# Mutating an antibody Fv against a Rad60/SUMO-like domain

The target was a Rad60/SUMO-like domain-containing protein from Poaceae.

Target sequence: MITLKVLDNEGRRAVHTMRTSDKLQALMDAYYAKASDVTYGTGTFMFDGSVRLRGCKTPADLDLNDGDEIEFYETQVGGGRGCA

Starting Fv, numbered sequentially along each chain: VH: EVQLQQSGPELVQPGASVKISCKTSGYTFNLFRVHWVKQSHGKSLEWIGGILFKPGRTSYKQSFKDKATLTVDKSSSTAYMELNSLTSEDSAVYYCATIGHYYWGQGTLVTVSA VL: DILLTQSPAILSVSPGERVSFSCRASQSVNDDVHWFQQRINGSPRLLIEYELKAASGIPSRFSGSGSGTDFTLTINSVESEDIADYYCQQLKRKRQTFGSGTKLEIK

The predicted pose of the binder on its target:
């Protein structure tokens, strides 16, 4: 189990505890449920400002550790499909 | 839209220090991470480190820990990199970049002359 | 660190030709390879993001392929504006590394 922190431009801080084998979609869904002023699916989750999180990936896939911070941006970046 | 504007070129003597700025605009400064990259003439890009505007947390490539210092000024949405004890090996173009490397500054040329 | 080796160092082709750029990683990076274009005196520009998809606004002549340790950037029909250096990048292990680069020259 690891705990990840989602930080956004509004100063909101959402924490999510998950297994390193669980899909990151759960973290994204939990963030959107808490951020009622943000339309579902309209933002971008980044680790370390350089790695875009994709919902079908796991913390293990991205070598995420307990206490790592995920940055949420209210704008979409990237031109590729997600996890097909 | 996100824009990154870097300070102008620097010509400095060996042993001096230089401080490069990267002004960010088009988003709030509450939660932005800026990365710095070195490119020596005719060579590839090399990651130096990164800094999160709030709370100013840094990470460095090991080889740059004693060379570079990253800071931010939240009030001006500006990130800074200071390079100390300059040698000719530090002559390079330095870039700032953010948001998955989709946005890059224009680069700052640092020339260290004897 | 994961080393990225690009070959060849220089490609010289005529307009309209198909070219391929090679990037080899010292260990598997799955599909987490980015490709960048850097024109003379320009900043790097993201061409291909992970999952081998072109970044927004990139011409369709650019494509990426490969997996594991071997990756390829392809330009189907080279144009004179494609004169640039091309770099691959990996983001696995929370640290960025860039390839050695390949210079594209147009005859």
């Amino acid at each position: 189990m690891i705990t990840l922190k989602v930080l956004d431009n509004e100063g909101r801080r959402a924490v999510h505890t998950m297994r390193t084998s669980d899909k990151l979609q759960a973290l994204m869904d939990a963030y959107y449920a808490k951020a009622s002023d943000v339309t579902y699916g309209t933002g971008t989750f980044m680790f370390d400002g350089s790695v875009r999180l994709r919902g079908c990936k796991t913390p293990a896939d991205l070598d995420l550790n307990d206490g790592d911070e995920i940055e949420f941006y209210e704008t979409q970046v990237g031109g590729g499909r997600g996890c097909a | 839209e996100v824009q990154l504007q870097q300070s102008g070129p620097e010509l400095v003597q060996p042993g001096a220090s230089v401080k490069i700025s990267c002004k960010t605009s088009g988003y709030t400064f509450n939660l932005f991470r800026v990365h710095w990259v070195k490119q020596s003439h005719g060579k590839s890009l090399e990651w130096i480190g990164g800094i999160l505007f709030k709370p100013g947390r840094t990470s460095y490539k090991q080889s740059f820990k004693d060379k570079a210092t990253l800071t931010v000024d939240k009030s001006s949405s500006t990130a800074y990199m200071e390079l100390n004890s300059l040698t000719s090996e530090d002559s390079a173009v330095y870039y700032c970049a953010t948001i998955g490397h989709y946005y890059w500054g224009q680069g700052t040329l640092v020339t260290v002359s004897a | 660190d994961i080393l990225l080796t690009q070959s060849p160092a220089i490609l010289s082709v005529s307009p309209g030709e198909r070219v391929s750029f090679s990037c080899r990683a010292s260990q598997s990076v799955n599909d987490d390879v980015h490709w960048f274009q850097q024109r003379i005196n320009g900043s790097p520009r993201l061409l291909i993001e992970y999952e081998l998809k072109a970044a927004s606004g990139i011409p369709s002549r650019f494509s990426g392929s490969g997996s594991g340790t071997d990756f390829t950037l392809t330009i189907n029909s080279v144009e004179s504006e494609d004169i640039a250096d091309y770099y691959c990048q990996q983001l696995k292990r929370k640290r960025q590394t860039f390839g050695s680069g390949t210079k594209l020259e147009i005859k």

All structures and effects described here are predictions from a structural model, plausible but untested by experiment.

## Round 1: VH p.Ile99Arg

The CDR-H3 mutation VH p.Ile99Arg was predicted to impair binding, so the starting design remained the reference, the best design so far. Isoleucine had rested against target Val77, whereas the arginine variant could not be placed reliably. A long, charged side chain probably suited this nonpolar contact poorly.

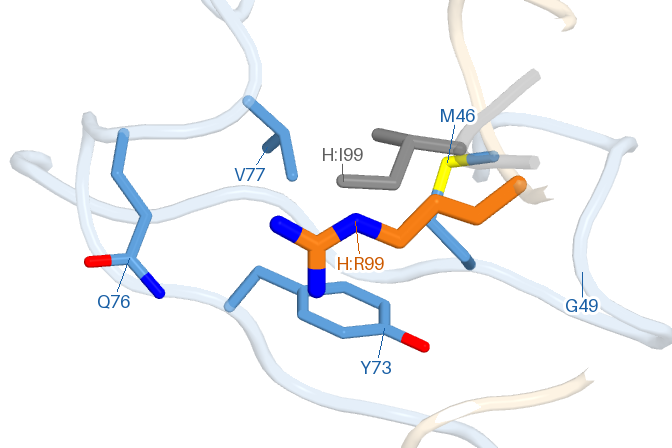
VH p.Ile99Arg near target Tyr73 and Val77, with the old side chain in gray, the new one in orange and target residues in blue. Dashes in these pictures mark polar contacts in a single prediction; some don't hold up in repeat predictions, and the text doesn't count them.

## Round 2: VH p.Phe32Asn, VH p.Arg33Tyr and VL p.Glu51Asp

Together, VH p.Phe32Asn, VH p.Arg33Tyr and VL p.Glu51Asp increased predicted affinity, and this variant became the reference. In CDR-H1, Asn32 gave up the phenylalanine's contact with target Tyr73, which VH Leu31 picked up. VH Tyr33 lay against target Asp48 and Gly49, as arginine had, but without the salt bridges to Asp48 and Glu71. VH Arg57 now paired with target Glu71, and VL Asp51 preserved the salt bridge to target Arg54. Neighbors thus seemed to cover for lost contacts, although no single mutation could be credited.

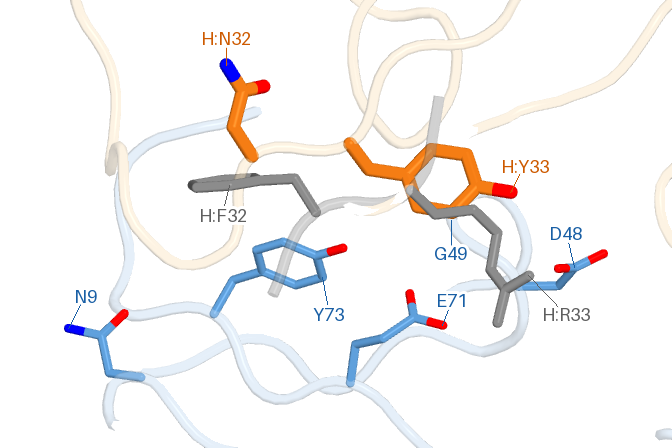
VH p.Arg33Tyr and p.Phe32Asn with target Asp48, Gly49, Glu71 and Tyr73.

## Round 3: VH p.Tyr33Asn, VH p.Tyr102Thr and VL p.Tyr50Trp

Combining VH p.Tyr33Asn, VH p.Tyr102Thr and VL p.Tyr50Trp gave a far poorer predicted binder, which was discarded. In the reference, VH Tyr33 covered target Asp48 and Gly49, VH Tyr102 met Val77 and Gly78, and VL Tyr50 lay against Arg52 and Arg54. With these rings replaced, no dependable complex emerged, and the individual effects could not be separated.

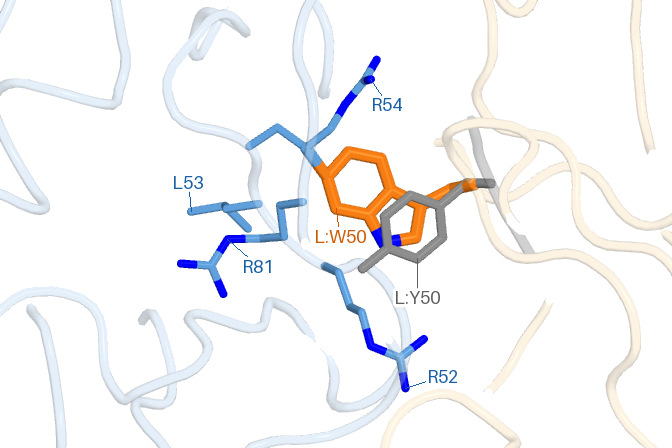
VL p.Tyr50Trp beside target Arg52 and Arg54.

## Round 4: VL p.Lys94Arg

Predicted affinity was essentially unchanged by VL p.Lys94Arg in CDR-L3, and lysine was retained. Both side chains touched target Phe47 and formed a salt bridge with Asp68, suggesting that either long, basic residue served. VL Leu91 lost contact with target Ser50 at no evident net cost.

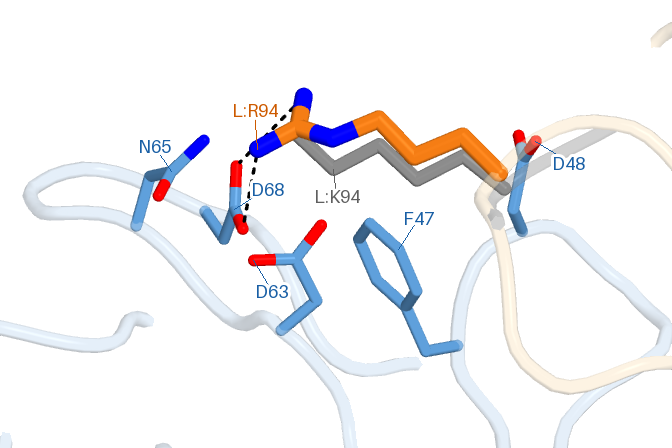
VL p.Lys94Arg near target Phe47 and Asp68.

## Round 5: VL p.Tyr50Trp

Alone, VL p.Tyr50Trp left predicted binding about the same and was not adopted. The larger CDR-L2 ring kept target Arg52, exchanging Arg54 for the nonpolar Met46 and Val77, while VL Asp51 gained a salt bridge to target Arg52. This tolerance suggested that the loss in round 3 involved the VH mutations.

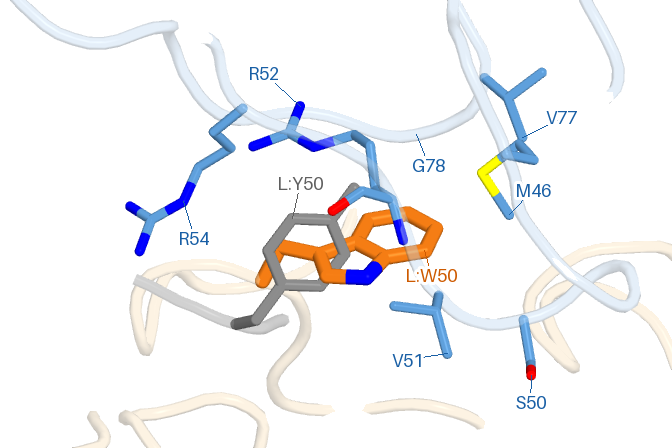
VL p.Tyr50Trp among target Met46, Arg52, Arg54 and Val77.

## Round 6: VH p.Thr28Tyr, VH p.Arg57Lys and VL p.Tyr50Glu

The set of VH p.Thr28Tyr, VH p.Arg57Lys and VL p.Tyr50Glu decreased predicted affinity, leaving the reference in place. VH Tyr28 only grazed target Thr75. VH Lys57 paired with target Glu69 but missed Glu71, which arginine had also reached. VL Glu50 replaced the ring's packing on target Arg52 and Arg54 with a hydrogen bond to the Arg52 backbone, forming no salt bridge despite its charge. Either loss could have contributed.

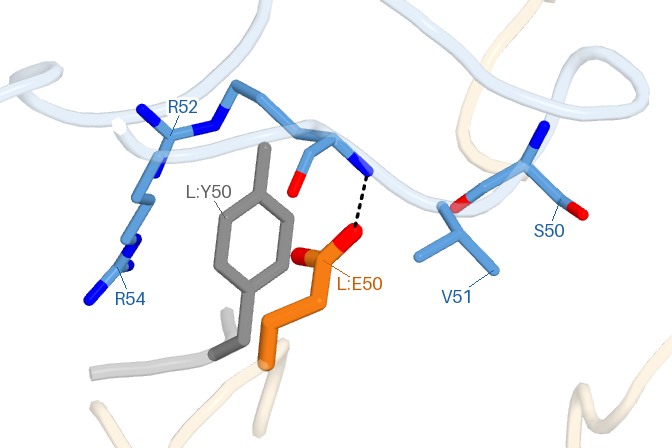
VL p.Tyr50Glu near target Arg52 and Arg54.

## Round 7: VH p.Tyr33Gln

VH p.Tyr33Gln was predicted to impair binding severely and was dropped. The tyrosine's packing on target Asp48 and Gly49 gave way to an uncertain binding mode. Glycine leaves the backbone exposed to a flat ring, and glutamine probably offered too little surface in its place.

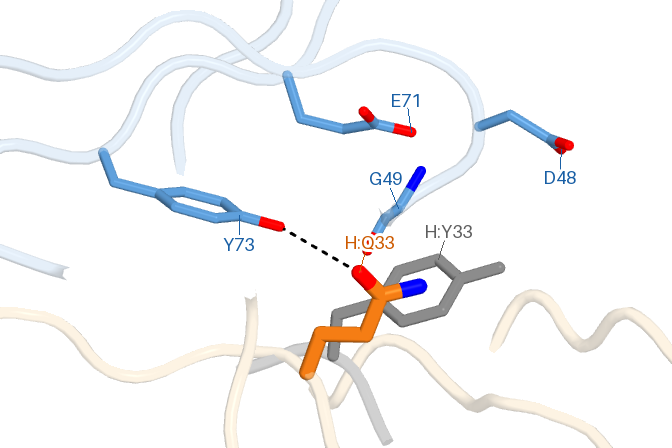
VH p.Tyr33Gln with target Asp48 and Gly49.

## Round 8: VH p.Asn30Thr, VH p.Ile99Thr and VH p.Tyr103Leu

Introducing VH p.Asn30Thr, p.Ile99Thr and p.Tyr103Leu made little difference to predicted affinity, so the reference stood. VH position 30 only brushed target Asn9 before and after, and position 103 made no lasting contact. VH Thr99 kept the isoleucine's contacts with target Tyr73 and Val77 and added Met46 and Gly49. Its compact, branched shape may explain why it was accommodated where arginine was not.

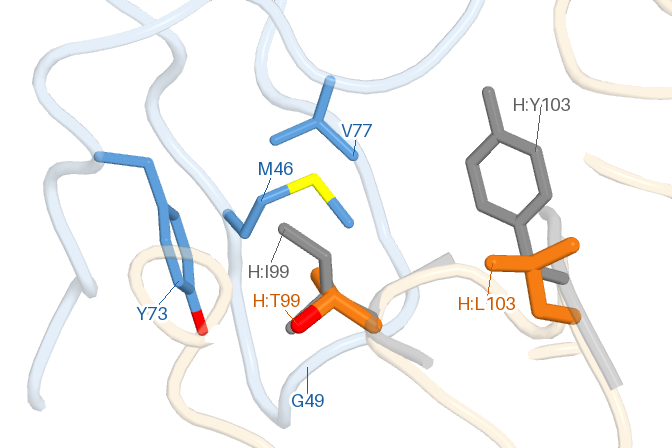
VH p.Ile99Thr and p.Tyr103Leu with target Met46, Gly49, Tyr73 and Val77.

## Round 9: VH p.Arg57Tyr

With VH p.Arg57Tyr in CDR-H2, the Fv was a poorer predicted binder, and arginine stayed. Tyrosine leaned on target Glu69 and hydrogen-bonded to Arg13, but surrendered the salt bridges to Glu69 and Glu71. This acidic patch apparently preferred a positive partner.

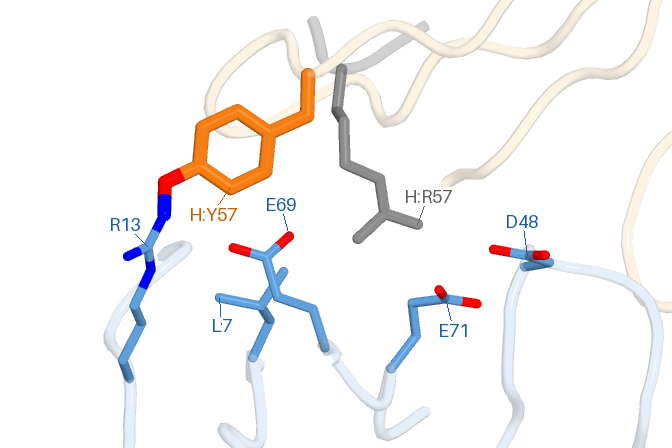
VH p.Arg57Tyr near target Arg13, Glu69 and Glu71.

## Round 10: VH p.Tyr33Asp

Predicted affinity fell sharply with VH p.Tyr33Asp, which was rejected. The model found no convincing arrangement to replace the one with tyrosine on target Asp48 and Gly49. Besides removing the ring, aspartate would have brought negative charge close to target Asp48 and Glu71.

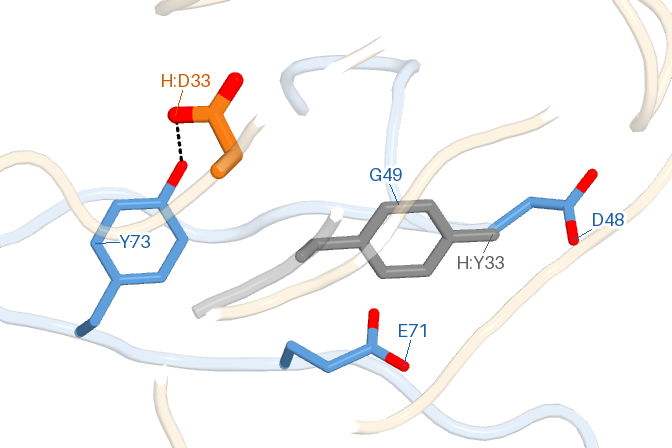
VH p.Tyr33Asp beside target Asp48, Gly49 and Glu71.

## Round 11: VH p.Gly100Asn

The CDR-H3 mutation VH p.Gly100Asn was predicted to improve binding greatly, giving a new reference. Its own contact, a backbone-to-backbone hydrogen bond with target Gly49, was unchanged and did not explain the gain. Elsewhere, VH Tyr33 reached target Glu71, VL Asp32 paired with target Arg52 and VL Tyr50 met target Met46, while VH Tyr102 left target Gly78. Asparagine, being less flexible than glycine, may have steadied the loop and reseated both chains.

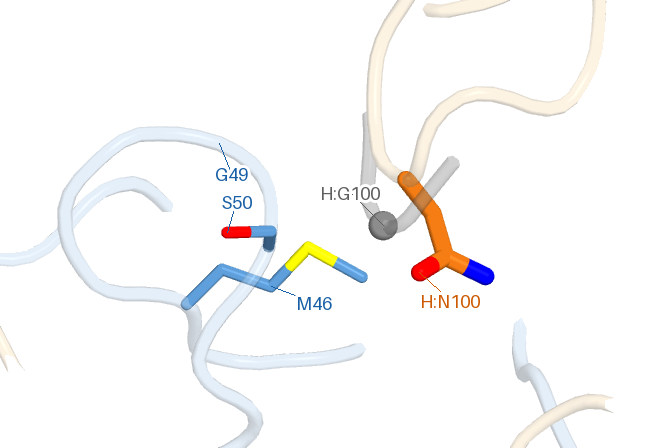
VH p.Gly100Asn near target Met46, Gly49 and Ser50.

## Round 12: VH p.Phe29Thr

VH p.Phe29Thr lowered predicted affinity and was not kept. The CDR-H1 phenylalanine had packed against target Thr75, which the smaller threonine scarcely reached. VL contacts with target Arg52, Val77 and Gly79 also disappeared, hinting that the ring helped position the whole Fv.

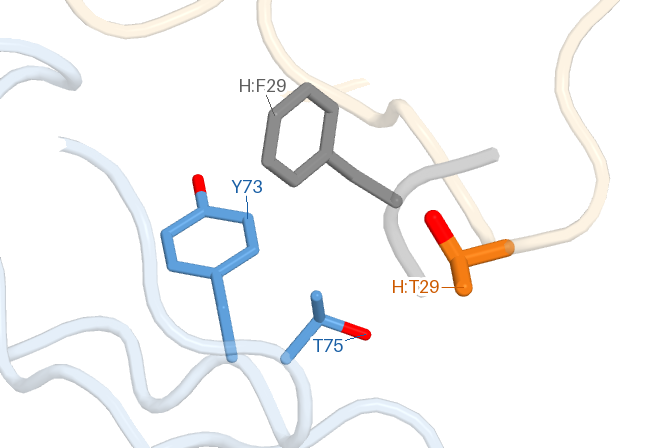
VH p.Phe29Thr with target Tyr73 and Thr75.

## Round 13: VH p.Tyr33Glu

A much poorer predicted binder resulted from VH p.Tyr33Glu, and the reference was unchanged. Tyrosine had hydrogen-bonded to the backbone of target Asp48 and packed against Asp48, Gly49 and Glu71; the glutamate variant had no trustworthy placement. Charge repulsion was plausible, but the similar result with neutral glutamine pointed to loss of the ring as well.

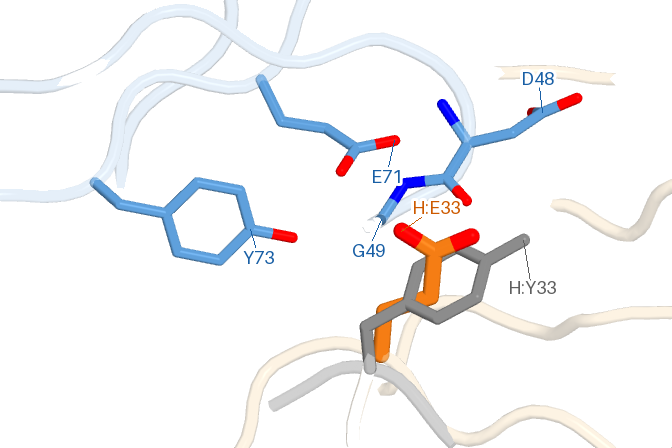
VH p.Tyr33Glu, laid onto the earlier design's pose, near target Asp48, Gly49 and Glu71.

## Round 14: VH p.Tyr33Asn, VL p.Asn30Tyr and VL p.Glu49Ser

Jointly, VH p.Tyr33Asn, VL p.Asn30Tyr and VL p.Glu49Ser were predicted to impair binding markedly, and none was carried forward. VH Asn33 hydrogen-bonded to target Tyr73 but abandoned Asp48, Gly49 and Glu71. VL Tyr30 turned glancing contacts with target Val51 and Leu62 into packing, while framework VL Ser49 lost a marginal touch on target Val77 and Gly78. Earlier rounds made VH position 33 the likeliest cause, though it was not isolated here.

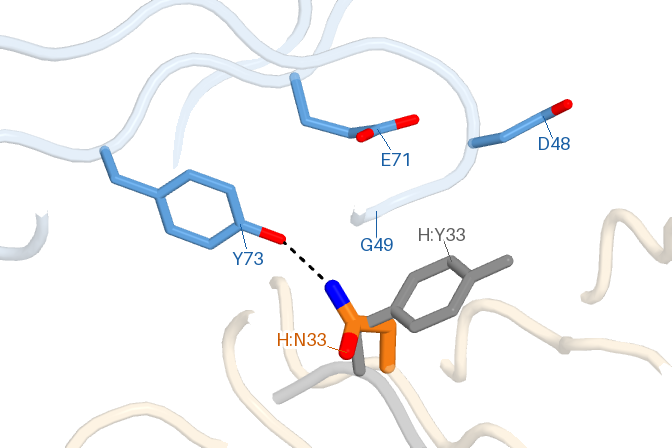
VH p.Tyr33Asn with target Asp48, Gly49, Glu71 and Tyr73.

## Round 15: VL p.Leu91Thr

VL p.Leu91Thr caused a large decrease in predicted affinity and was set aside. The CDR-L3 leucine had rested on target Ser50, and with threonine the complex could not be modelled confidently. Because that contact had lapsed harmlessly in round 4, leucine's nonpolar bulk may also have supported the surrounding loops.

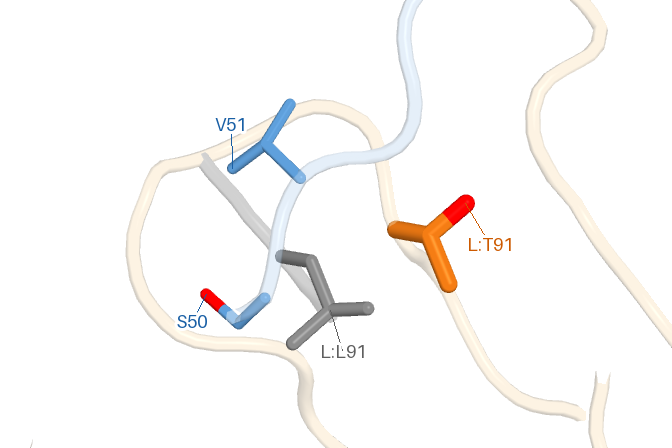
VL p.Leu91Thr beside target Ser50 and Val51.

## Round 16: VH p.Asn100Ile

VH p.Asn100Ile made the Fv a poorer predicted binder, so asparagine remained. Isoleucine kept the backbone hydrogen bond to target Gly49 and added packing on Met46, Ser50 and Val77. However, VL Tyr50 lost target Met46 and Val77, and VL Asp32 lost its salt bridge to target Arg52. The branched side chain seemed to gain contacts at its neighbors' expense.

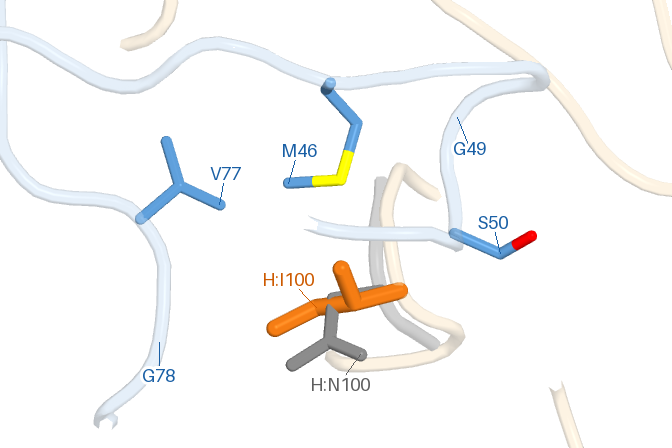
VH p.Asn100Ile among target Met46, Gly49, Ser50 and Val77.

## Round 17: VL p.Arg93Lys

Predicted affinity increased with VL p.Arg93Lys in CDR-L3, and this variant became the reference. Lysine preserved the packing on target Phe47 and the salt bridge to Asp68, and added a hydrogen bond to the Asp63 backbone. VL Arg95 also gained a salt bridge to target Asp63. The smaller charged tip may have fitted this acidic patch more closely.

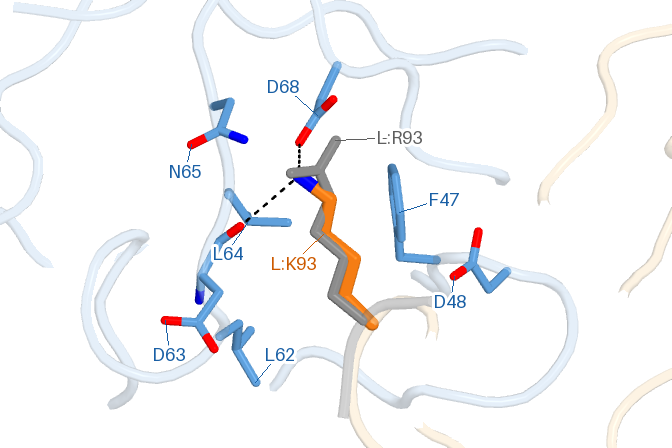
VL p.Arg93Lys near target Phe47, Asp63 and Asp68.

## The final design

The best design carried VH p.Phe32Asn, p.Arg33Tyr and p.Gly100Asn with VL p.Glu51Asp and p.Arg93Lys. It was a far better predicted binder than the starting Fv, and its interface was modelled with confidence.

Final sequence: VH: EVQLQQSGPELVQPGASVKISCKTSGYTFNLNYVHWVKQSHGKSLEWIGGILFKPGRTSYKQSFKDKATLTVDKSSSTAYMELNSLTSEDSAVYYCATINHYYWGQGTLVTVSA VL: DILLTQSPAILSVSPGERVSFSCRASQSVNDDVHWFQQRINGSPRLLIEYDLKAASGIPSRFSGSGSGTDFTLTINSVESEDIADYYCQQLKKKRQTFGSGTKLEIK

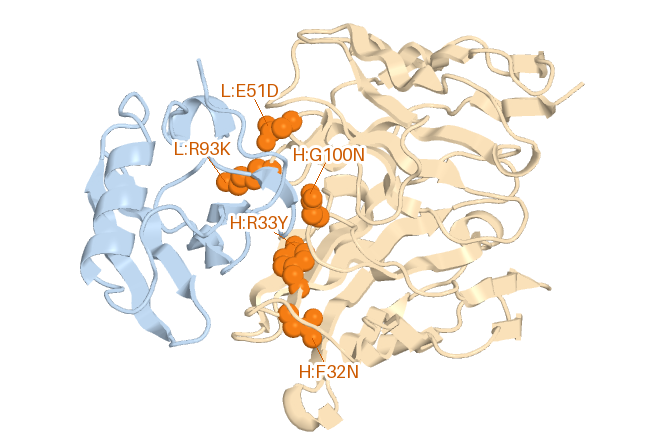
The final complex, with the target in pale blue, the Fv in pale orange and side chains that differ from the start as orange spheres.

## What the predictions favored

The interface centered on target Asp48, Gly49 and Ser50. Here the predictions favored tyrosine at VH 33, leucine at VL 91, and asparagine over glycine or isoleucine at VH 100. Nearby, target Thr75 suited phenylalanine at VH 29, the Tyr73 and Val77 surface accepted a compact, branched residue at VH 99, and target Arg52 accommodated tyrosine or tryptophan at VL 50.

Complementary charges surrounded this center. The predictions favored arginine at VH 57 for target Glu69 and Glu71, and lysine at VL 93 for target Asp63 and Asp68, with either basic residue tolerated at VL 94. In the final model, VL Asp31, Asp32 and Asp51 faced the basic patch of target Arg52, Arg54 and Arg81.

The predictions argued against acids or amides at VH 33, arginine at VH 99, tyrosine at VH 57, and threonine at VH 29 or VL 91. They also cautioned against adding local packing that displaced neighboring contacts.